Substitutions in a nanobody against a bacterial stress-response A/B barrel domain-containing protein

Target sequence: MKTLKKIFFIATLFAFVSCNNTKPAGYYHVLLLEYDVNTPQTEMINDILHFKDISDVLDVAIGKIESNERNTITNFGYSIVLTFKDKQGLDNYLKHPYHIKTYNKYKPLIKAMYTADFEPLKMN

Starting nanobody sequence: QVQLVETGGGLVQAGGSLRLSCAASGSTSSINYMGWFRQAPGKEREFVATISWSGSSTYYADSVKGRFTISRDNGKNMVYLQMHSLKPEDTAIYYCAAEVGNPYNPYRYDIYWGQGTQVTVSS

Backbone model:
């Protein structure tokens, strides 16, 4: 079937291109955030996900913190993870106009914010 | 233990003006930010404007920039929202909020809300 071979070739090409565009993360910016219950959560999540449009940001993930026995930090709303090539990438992101606007928009609703920044440790 | 009371809401025609006031009382010495949020029926509460307590920094939602002005009264625990060029889409309950530092944990804040004041803009 000539048509099936063409479809398979196209799908393989898309997968190959996708794998080649992944940059290794060299620096992590991790946040634990508790927001007031009246926060516009849908709008906030979308605004934060758009941090990926900042050129220095390699990836952004935001998730609601799950309640379970292993989670010793109760009542936090969200965790956010951003990745960068290096510390300079984080510094550029922090100064970026879109980050500053988003931070100031939601700052009045932050009940708690804890951060951890790190460079991944390497094996031997 | 901060109480917030909004005043100044009402009915106004499109193009009109209103001034909202928010009085803070109680343990107000650790206020960090105050601001205005609004909620239309069936919508999430949305940001309007904020002012830092110590530095007079102000921030506005794009939809109100150039039409609304947030200010505070130095020496009083009062915050104002001066609204000009009002539009029907500004119709909402307007809430005052205060972010207050926690005396036992420098990384935590308590958020206090007023009861809200209705603003209705007729066309």
């Amino acid at each position: 079937m000539k048509t099936l071979k063409k479809i398979f070739f196209i799908a393989t090409l898309f997968a190959f291109v996708s794998c080649n565009n992944t940059k290794p993360a060299g620096y992590y910016h991790v946040l634990l955030l508790e927001y007031d219950v009246n926060t516009p959560q849908t709008e906030m999540i979308n605004d934060i996900l758009h941090f990926k449009d900042i050129s220095d940001v390699l990836d952004v993930a935001i998730g609601k913190i799950e309640s379970n026995e292993r989670n010793t930090i109760t009542n936090f709303g969200y965790s956010i993870v951003l990745t960068f090539k290096d510390k300079q990438g984080l510094d550029n992101y922090l100064k970026h106009p879109y980050h500053i606007k988003t931070y100031n928009k939601y700052k009045p609703l932050i009940k708690a914010m804890y951060t951890a920044d790190f460079e991944p440790l390497k094996m031997n | 233990q901060v109480q917030l009371v909004e005043t100044g809401g009402g009915l106004v025609q499109a193009g009109g003006s209103l001034r909202l006031s928010c009085a803070a009382s109680g343990s107000t010495s650790s206020i960090n930010y105050m601001g205005w949020f609004r909620q239309a029926p069936g919508k999430e509460r949305e940001f309007v404007a904020t002012i830092s307590w110590s530095g007079s920094s102000t921030y506005y939602a794009d939809s109100v920039k150039g039409r609304f002005t947030i200010s505070r009264d130095n020496g009083k625990n009062m915050v104002y929202l001066q609204m000009h060029s009002l539009k029907p889409e500004d119709t909402a309950i307007y809430y005052c909020a205060a972010e207050v530092g926690n005396p036992y944990n420098p990384y935590r804040y308590d958020i206090y809300w007023g009861q809200g004041t209705q603003v209705t803009v007729s066309s």

The site spans the target's helical residues from Lys101 to Leu109, the strand from Lys111 to Tyr114, and a stretch from Glu34 to Gln41. The nanobody's third binding loop, CDR3, lies against the strand, while its other loops and framework cover much of the rest. Numbering is sequential along each chain and follows no antibody scheme. Every structure and outcome here is computed, with nothing measured in a lab.

1. The first mutant combines Y107D and Y109L in CDR3. Binder Tyr107 rests on target Tyr114, and binder Tyr109 lies against target Lys111, their backbones hydrogen bonded. Predicted target binding is greatly diminished, and the starting design remains the running best. No reliable complex emerges, and the two substitutions cannot be judged separately.

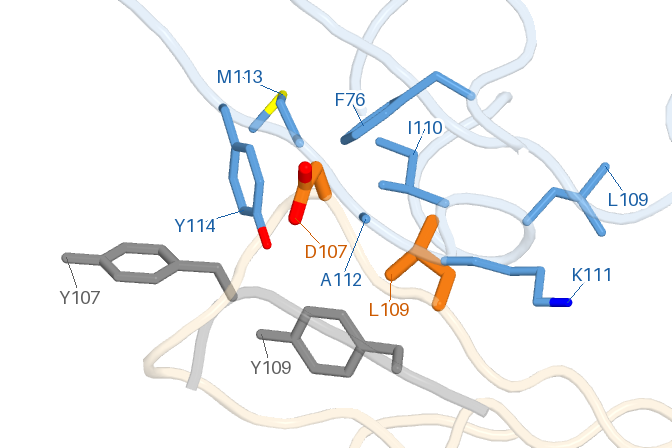
Y107D and Y109L overlaid on the earlier pose near target Lys111 and Tyr114, with old side chains gray, new ones orange and target residues blue. Throughout, dashed lines are the polar contacts of just the one model drawn; the discussion ignores those that don't recur across predictions.

2. R108Y replaces a CDR3 arginine that forms a salt bridge with target Glu34 and touches target Ala112. The effect on predicted binding is strongly negative. The nanobody has no dependable placement, plausibly because tyrosine cannot supply the positive charge that pairs with the glutamate.

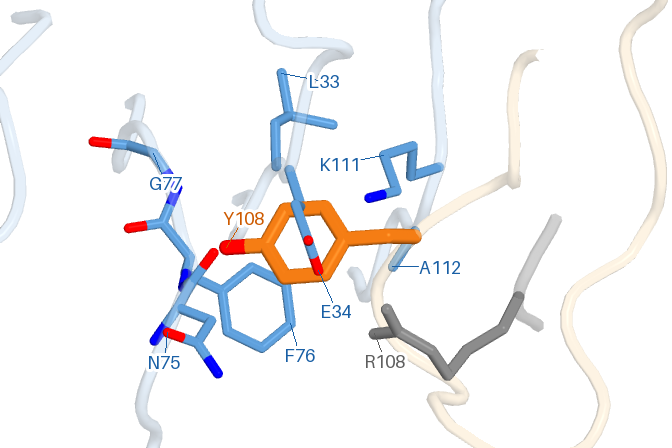
R108Y overlaid on the earlier pose near target Glu34 and Ala112.

3. Y59S and Y109M alter CDR2's Tyr59, which touches and hydrogen bonds to target Asn104, and the tyrosine beside target Lys111. This binder is predicted to bind about as strongly as the running best, and is not kept. Serine only grazes target Asn104 and Lys105, while methionine retains both the packing and the backbone bond, which suggests that binder position 109 can do without a ring.

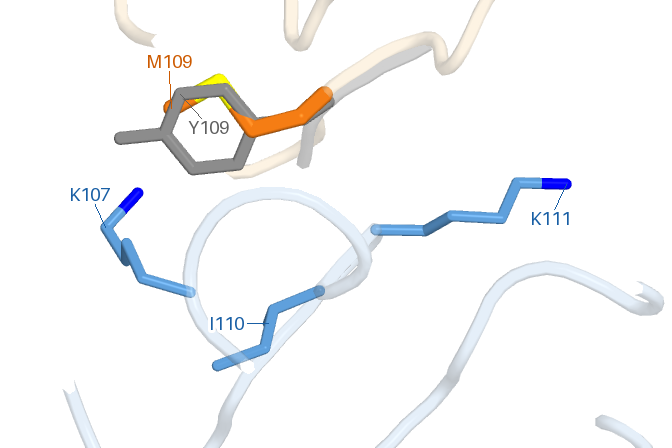
Y109M beside target Lys107, Ile110 and Lys111.

4. E99Q and I111R both fall in CDR3. Binder Glu99 pairs with target Lys107 and touches Pro108, while binder Ile111 sits against target Asp36 and Leu109. Against the running best, the predicted outcome is a loss. The pose is too uncertain to show which substitution is responsible.

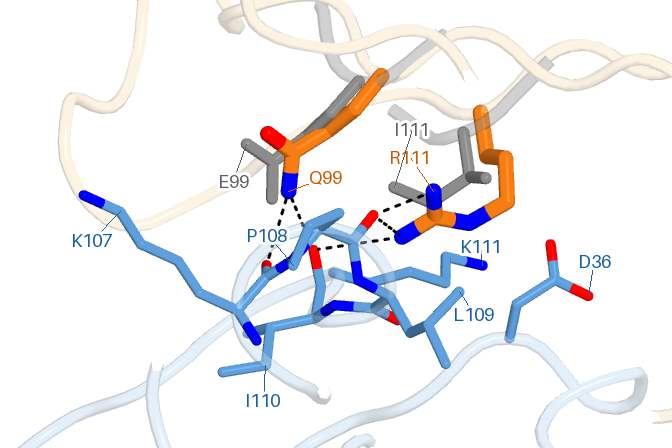
E99Q and I111R with target Asp36, Lys107, Pro108 and Leu109.

5. Y59G removes the side chain facing target Asn104, and I111D puts an acid in place of the isoleucine on target Asp36 and Leu109. Modelled binding is sharply diminished, with no convincing pose. Lost packing at either position, or repulsion from target Asp36, could contribute.

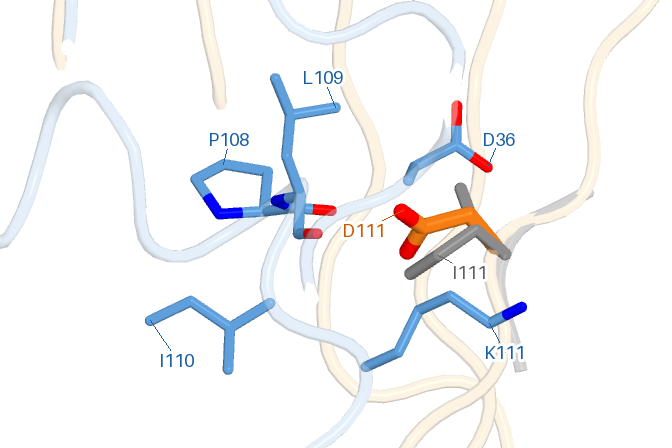
I111D overlaid on the earlier pose near target Asp36 and Leu109.

6. E99Q alone neutralizes the glutamate paired with target Lys107. The effect on predicted binding is positive, and this mutant becomes the running best. Glutamine still touches target Pro108 and now hydrogen bonds to the backbone of target Lys107 and Ile110. Its amide can donate hydrogen bonds, which may suit this spot better than a charge does. By comparison, I111R looks responsible for the loss in mutant 4.

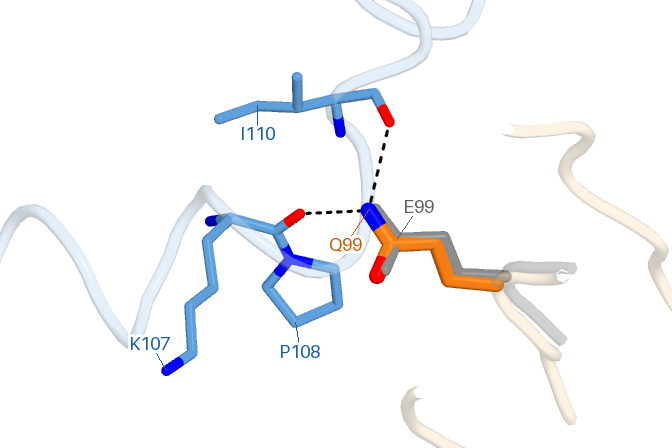
E99Q beside target Lys107, Pro108 and Ile110.

7. Y33H changes a CDR1 tyrosine that, in the running best, hydrogen bonds to target Lys107 and lies against it and Pro108. Alongside it, R108E reverses the charge facing target Glu34. This binder is expected to bind far more weakly than the running best. It has no settled pose. Repulsion between the glutamates is a reasonable guess, though histidine may also contribute.

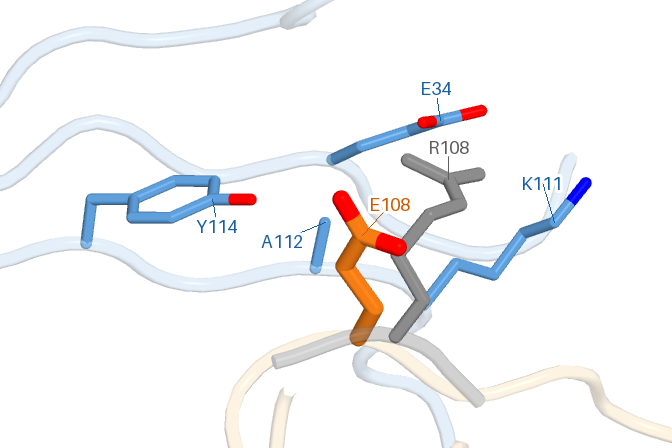
R108E overlaid on the earlier pose near target Glu34, Lys111 and Ala112.

8. I111D alone replaces the isoleucine now nestled against target Asp36, Leu109 and Lys111. The computed outcome, relative to the running best, is a large loss. No trustworthy contacts can be read, but aspartate probably gives up hydrophobic packing while bringing a negative charge close to target Asp36.

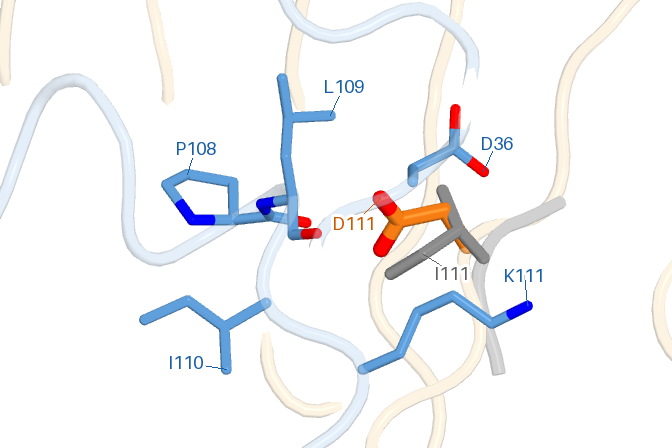
I111D overlaid on the earlier pose among target Asp36, Leu109 and Lys111.

9. Y33R and Y107R replace the tyrosine on target Lys107 and Pro108 and another that now only brushes the target strand. Predicted binding is enhanced, and both join E99Q in the running best. Binder Arg33 keeps the packing despite the like charge of target Lys107, binder Arg107 lies against target Tyr114, and framework Phe37 regains contact with target Pro108. An arginine against an aromatic ring can be favorable, but neither substitution can be credited alone.

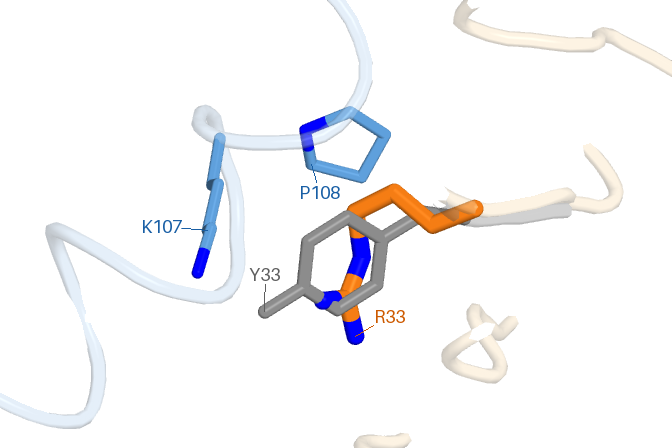
Y33R beside target Lys107 and Pro108.

10. Y59R and Y109F change the tyrosines resting on target Asn104 and Lys111, respectively. The effect on modelled binding is strongly negative, leaving no credible pose. The new arginine might be repelled by target Lys101 and Lys105, although this pair alone cannot establish the cause.

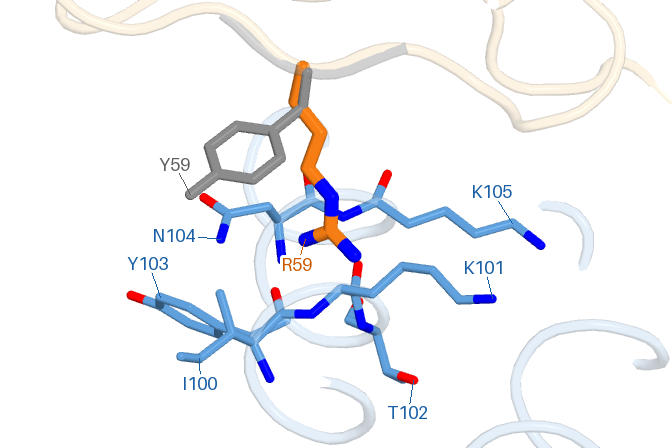
Y59R overlaid on the earlier pose near target Lys101, Asn104 and Lys105.

11. Q99Y replaces the glutamine bonded to the backbone of target Lys107 and Ile110. This binder is predicted to bind much more weakly than the running best. Tyrosine touches target Pro108 and keeps only the bond to target Ile110, while binder Phe37 loses contact with that proline. The bulky ring may disturb the fit around it.

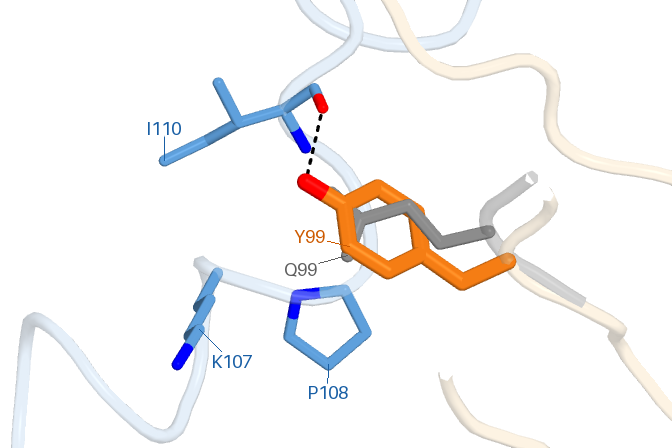
Q99Y with target Lys107, Pro108 and Ile110.

12. R107H exchanges the arginine lying on target Tyr114 for histidine. Compared with the running best, the predicted outcome is a wash, so arginine stays. Histidine only skims the target strand from Lys111 to Tyr114, suggesting that neither close packing nor a full positive charge is essential here.

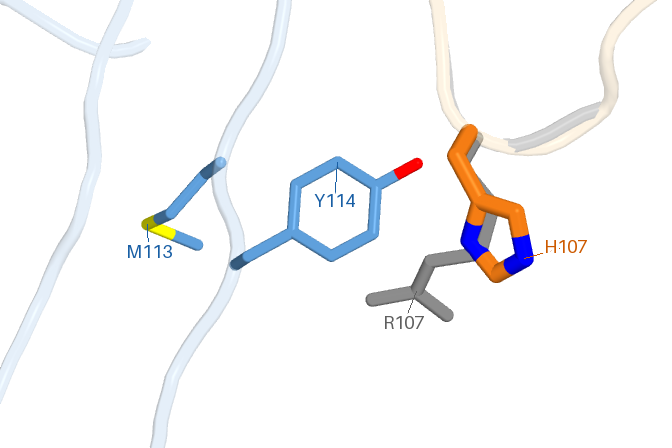
R107H beside target Met113 and Tyr114.

13. V100S changes a CDR3 valine that has no consistent contact with the target. Computed binding is diminished. Serine makes no lasting contact either, so the interface does not explain the result, though an effect on loop shape is possible.

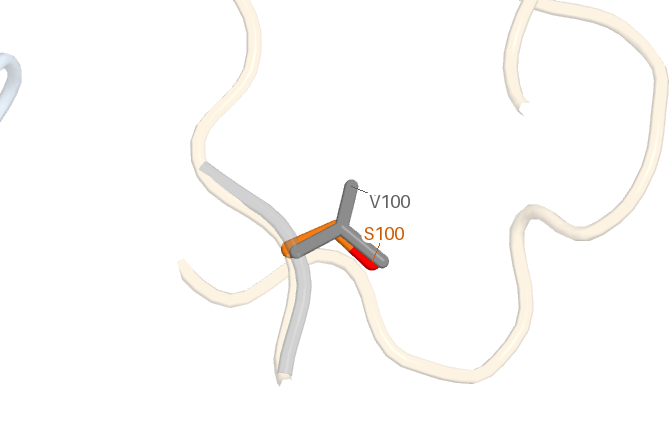
V100S, with no target residue near enough to be drawn.

14. R107V puts a short, branched side chain in place of the arginine on target Tyr114. The effect on predicted binding is negative. Valine still touches that tyrosine, so the contacts offer little explanation. Since histidine is tolerated, the position may prefer a polar residue or one that does not branch so near the backbone.

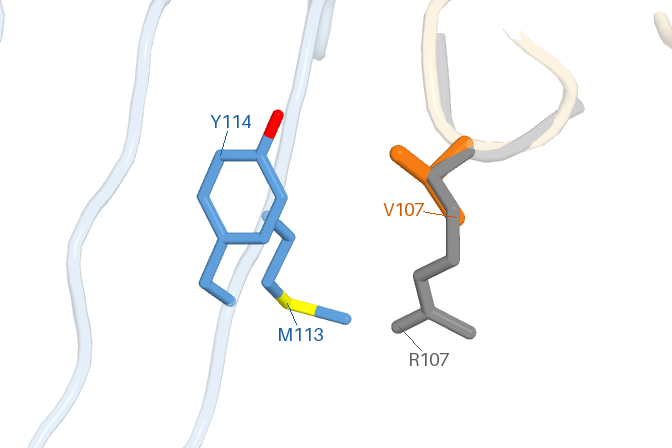
R107V beside target Met113 and Tyr114.

15. Y59N and R108Y replace the tyrosine on target Asn104 and the arginine paired with target Glu34. This binder is expected to bind far more weakly than the running best, and its placement is unresolved. That agrees with R108Y alone in mutant 2 and leaves the contribution of Y59N unknown.

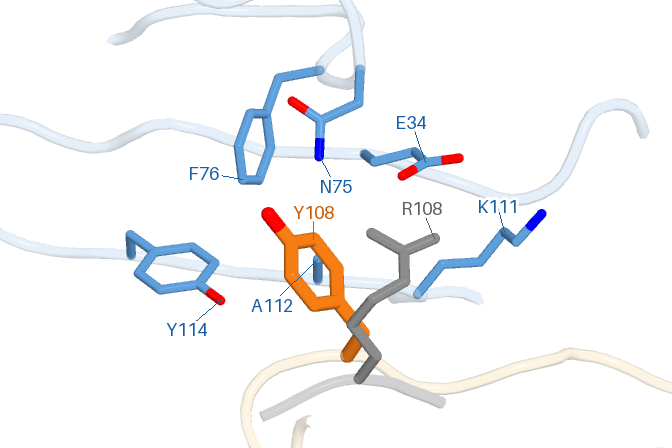
R108Y overlaid on the earlier pose near target Glu34, Lys111 and Ala112.

16. Y59Q swaps the ring resting on target Asn104 for a flexible amide. Set against the running best, the modelled outcome is a large loss. Glutamine instead touches target Lys101 and bonds to its backbone, while binder Phe37 loses contact with target Pro108. Serine is tolerated in mutant 3, albeit in a different background, so the shifted contacts may matter more than the missing ring.

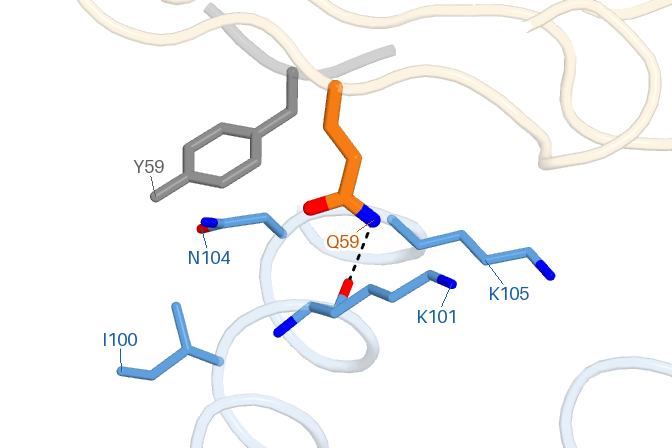
Y59Q with target Lys101, Asn104 and Lys105.

17. Y109F removes only the hydroxyl from the tyrosine alongside target Lys111. Predicted binding is roughly preserved, and the running best keeps its tyrosine. Phenylalanine maintains the backbone bond, though the packing on that lysine lapses. The hydroxyl seems dispensable, which points to Y59R as the likely cause of the loss in mutant 10.

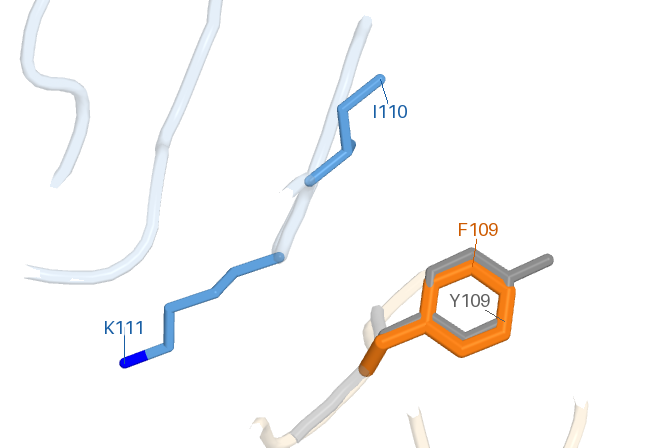
Y109F beside target Ile110 and Lys111.

18. Y109A trims the same tyrosine on target Lys111 to a methyl side chain. The effect on computed binding is strongly negative, with no well-defined complex. Alanine could in principle make the same backbone bond, so a larger side chain, such as tyrosine, phenylalanine or methionine, may be needed to hold the loop in position.

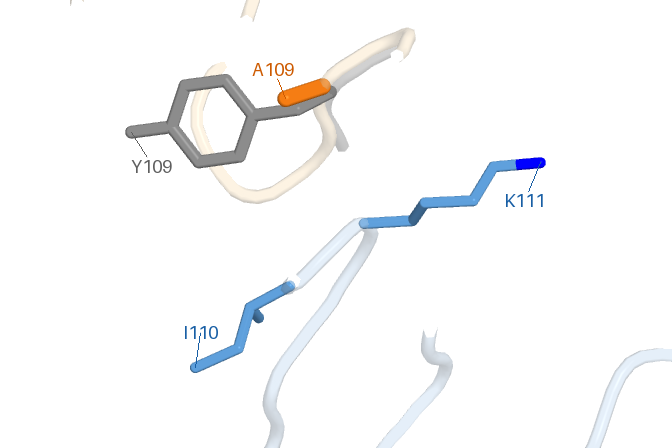
Y109A overlaid on the earlier pose near target Ile110 and Lys111.

The overall best is mutant 9, carrying Y33R, E99Q and Y107R. Its predicted binding is far better than that of the starting design, although confidence in the modelled interface is only moderate.

Final sequence: QVQLVETGGGLVQAGGSLRLSCAASGSTSSINRMGWFRQAPGKEREFVATISWSGSSTYYADSVKGRFTISRDNGKNMVYLQMHSLKPEDTAIYYCAAQVGNPYNPRRYDIYWGQGTQVTVSS

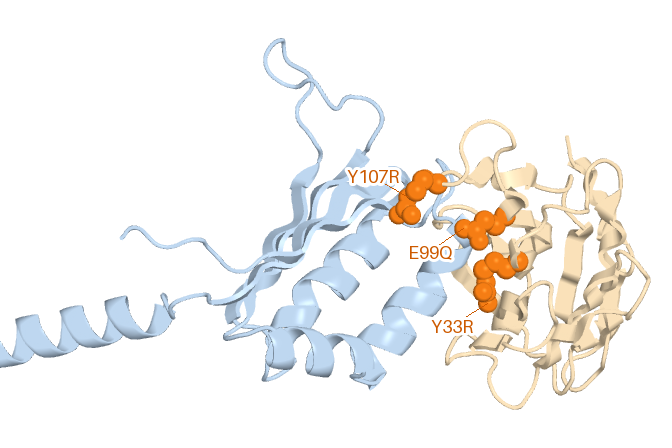
The whole final complex, with the target pale blue, the binder pale orange and side chains that differ from the start as orange spheres.

Against this target, the predictions favor a CDR3 with four main features. Binder Gln99 offers an amide to the backbone of target Lys107 and Ile110, and binder Arg108 supplies a positive charge for target Glu34. A large side chain at binder position 109 accompanies the backbone bond to target Lys111, and hydrophobic binder Ile111 covers target Asp36 and Leu109.

The predictions also favor arginines at binder positions 33 and 107 as a pair, with histidine an acceptable alternative at 107, and they favor retaining binder Tyr59 and Val100. Framework Phe37, Phe47 and Trp113 provide aromatic packing, and binder Asp62 pairs with target Lys101, but these positions are untested. The binder substitutions to avoid are tyrosine at 99 or 108, a charge of either sign at 111, alanine at 109, valine at 107, serine at 100, and glutamine or probably arginine at 59.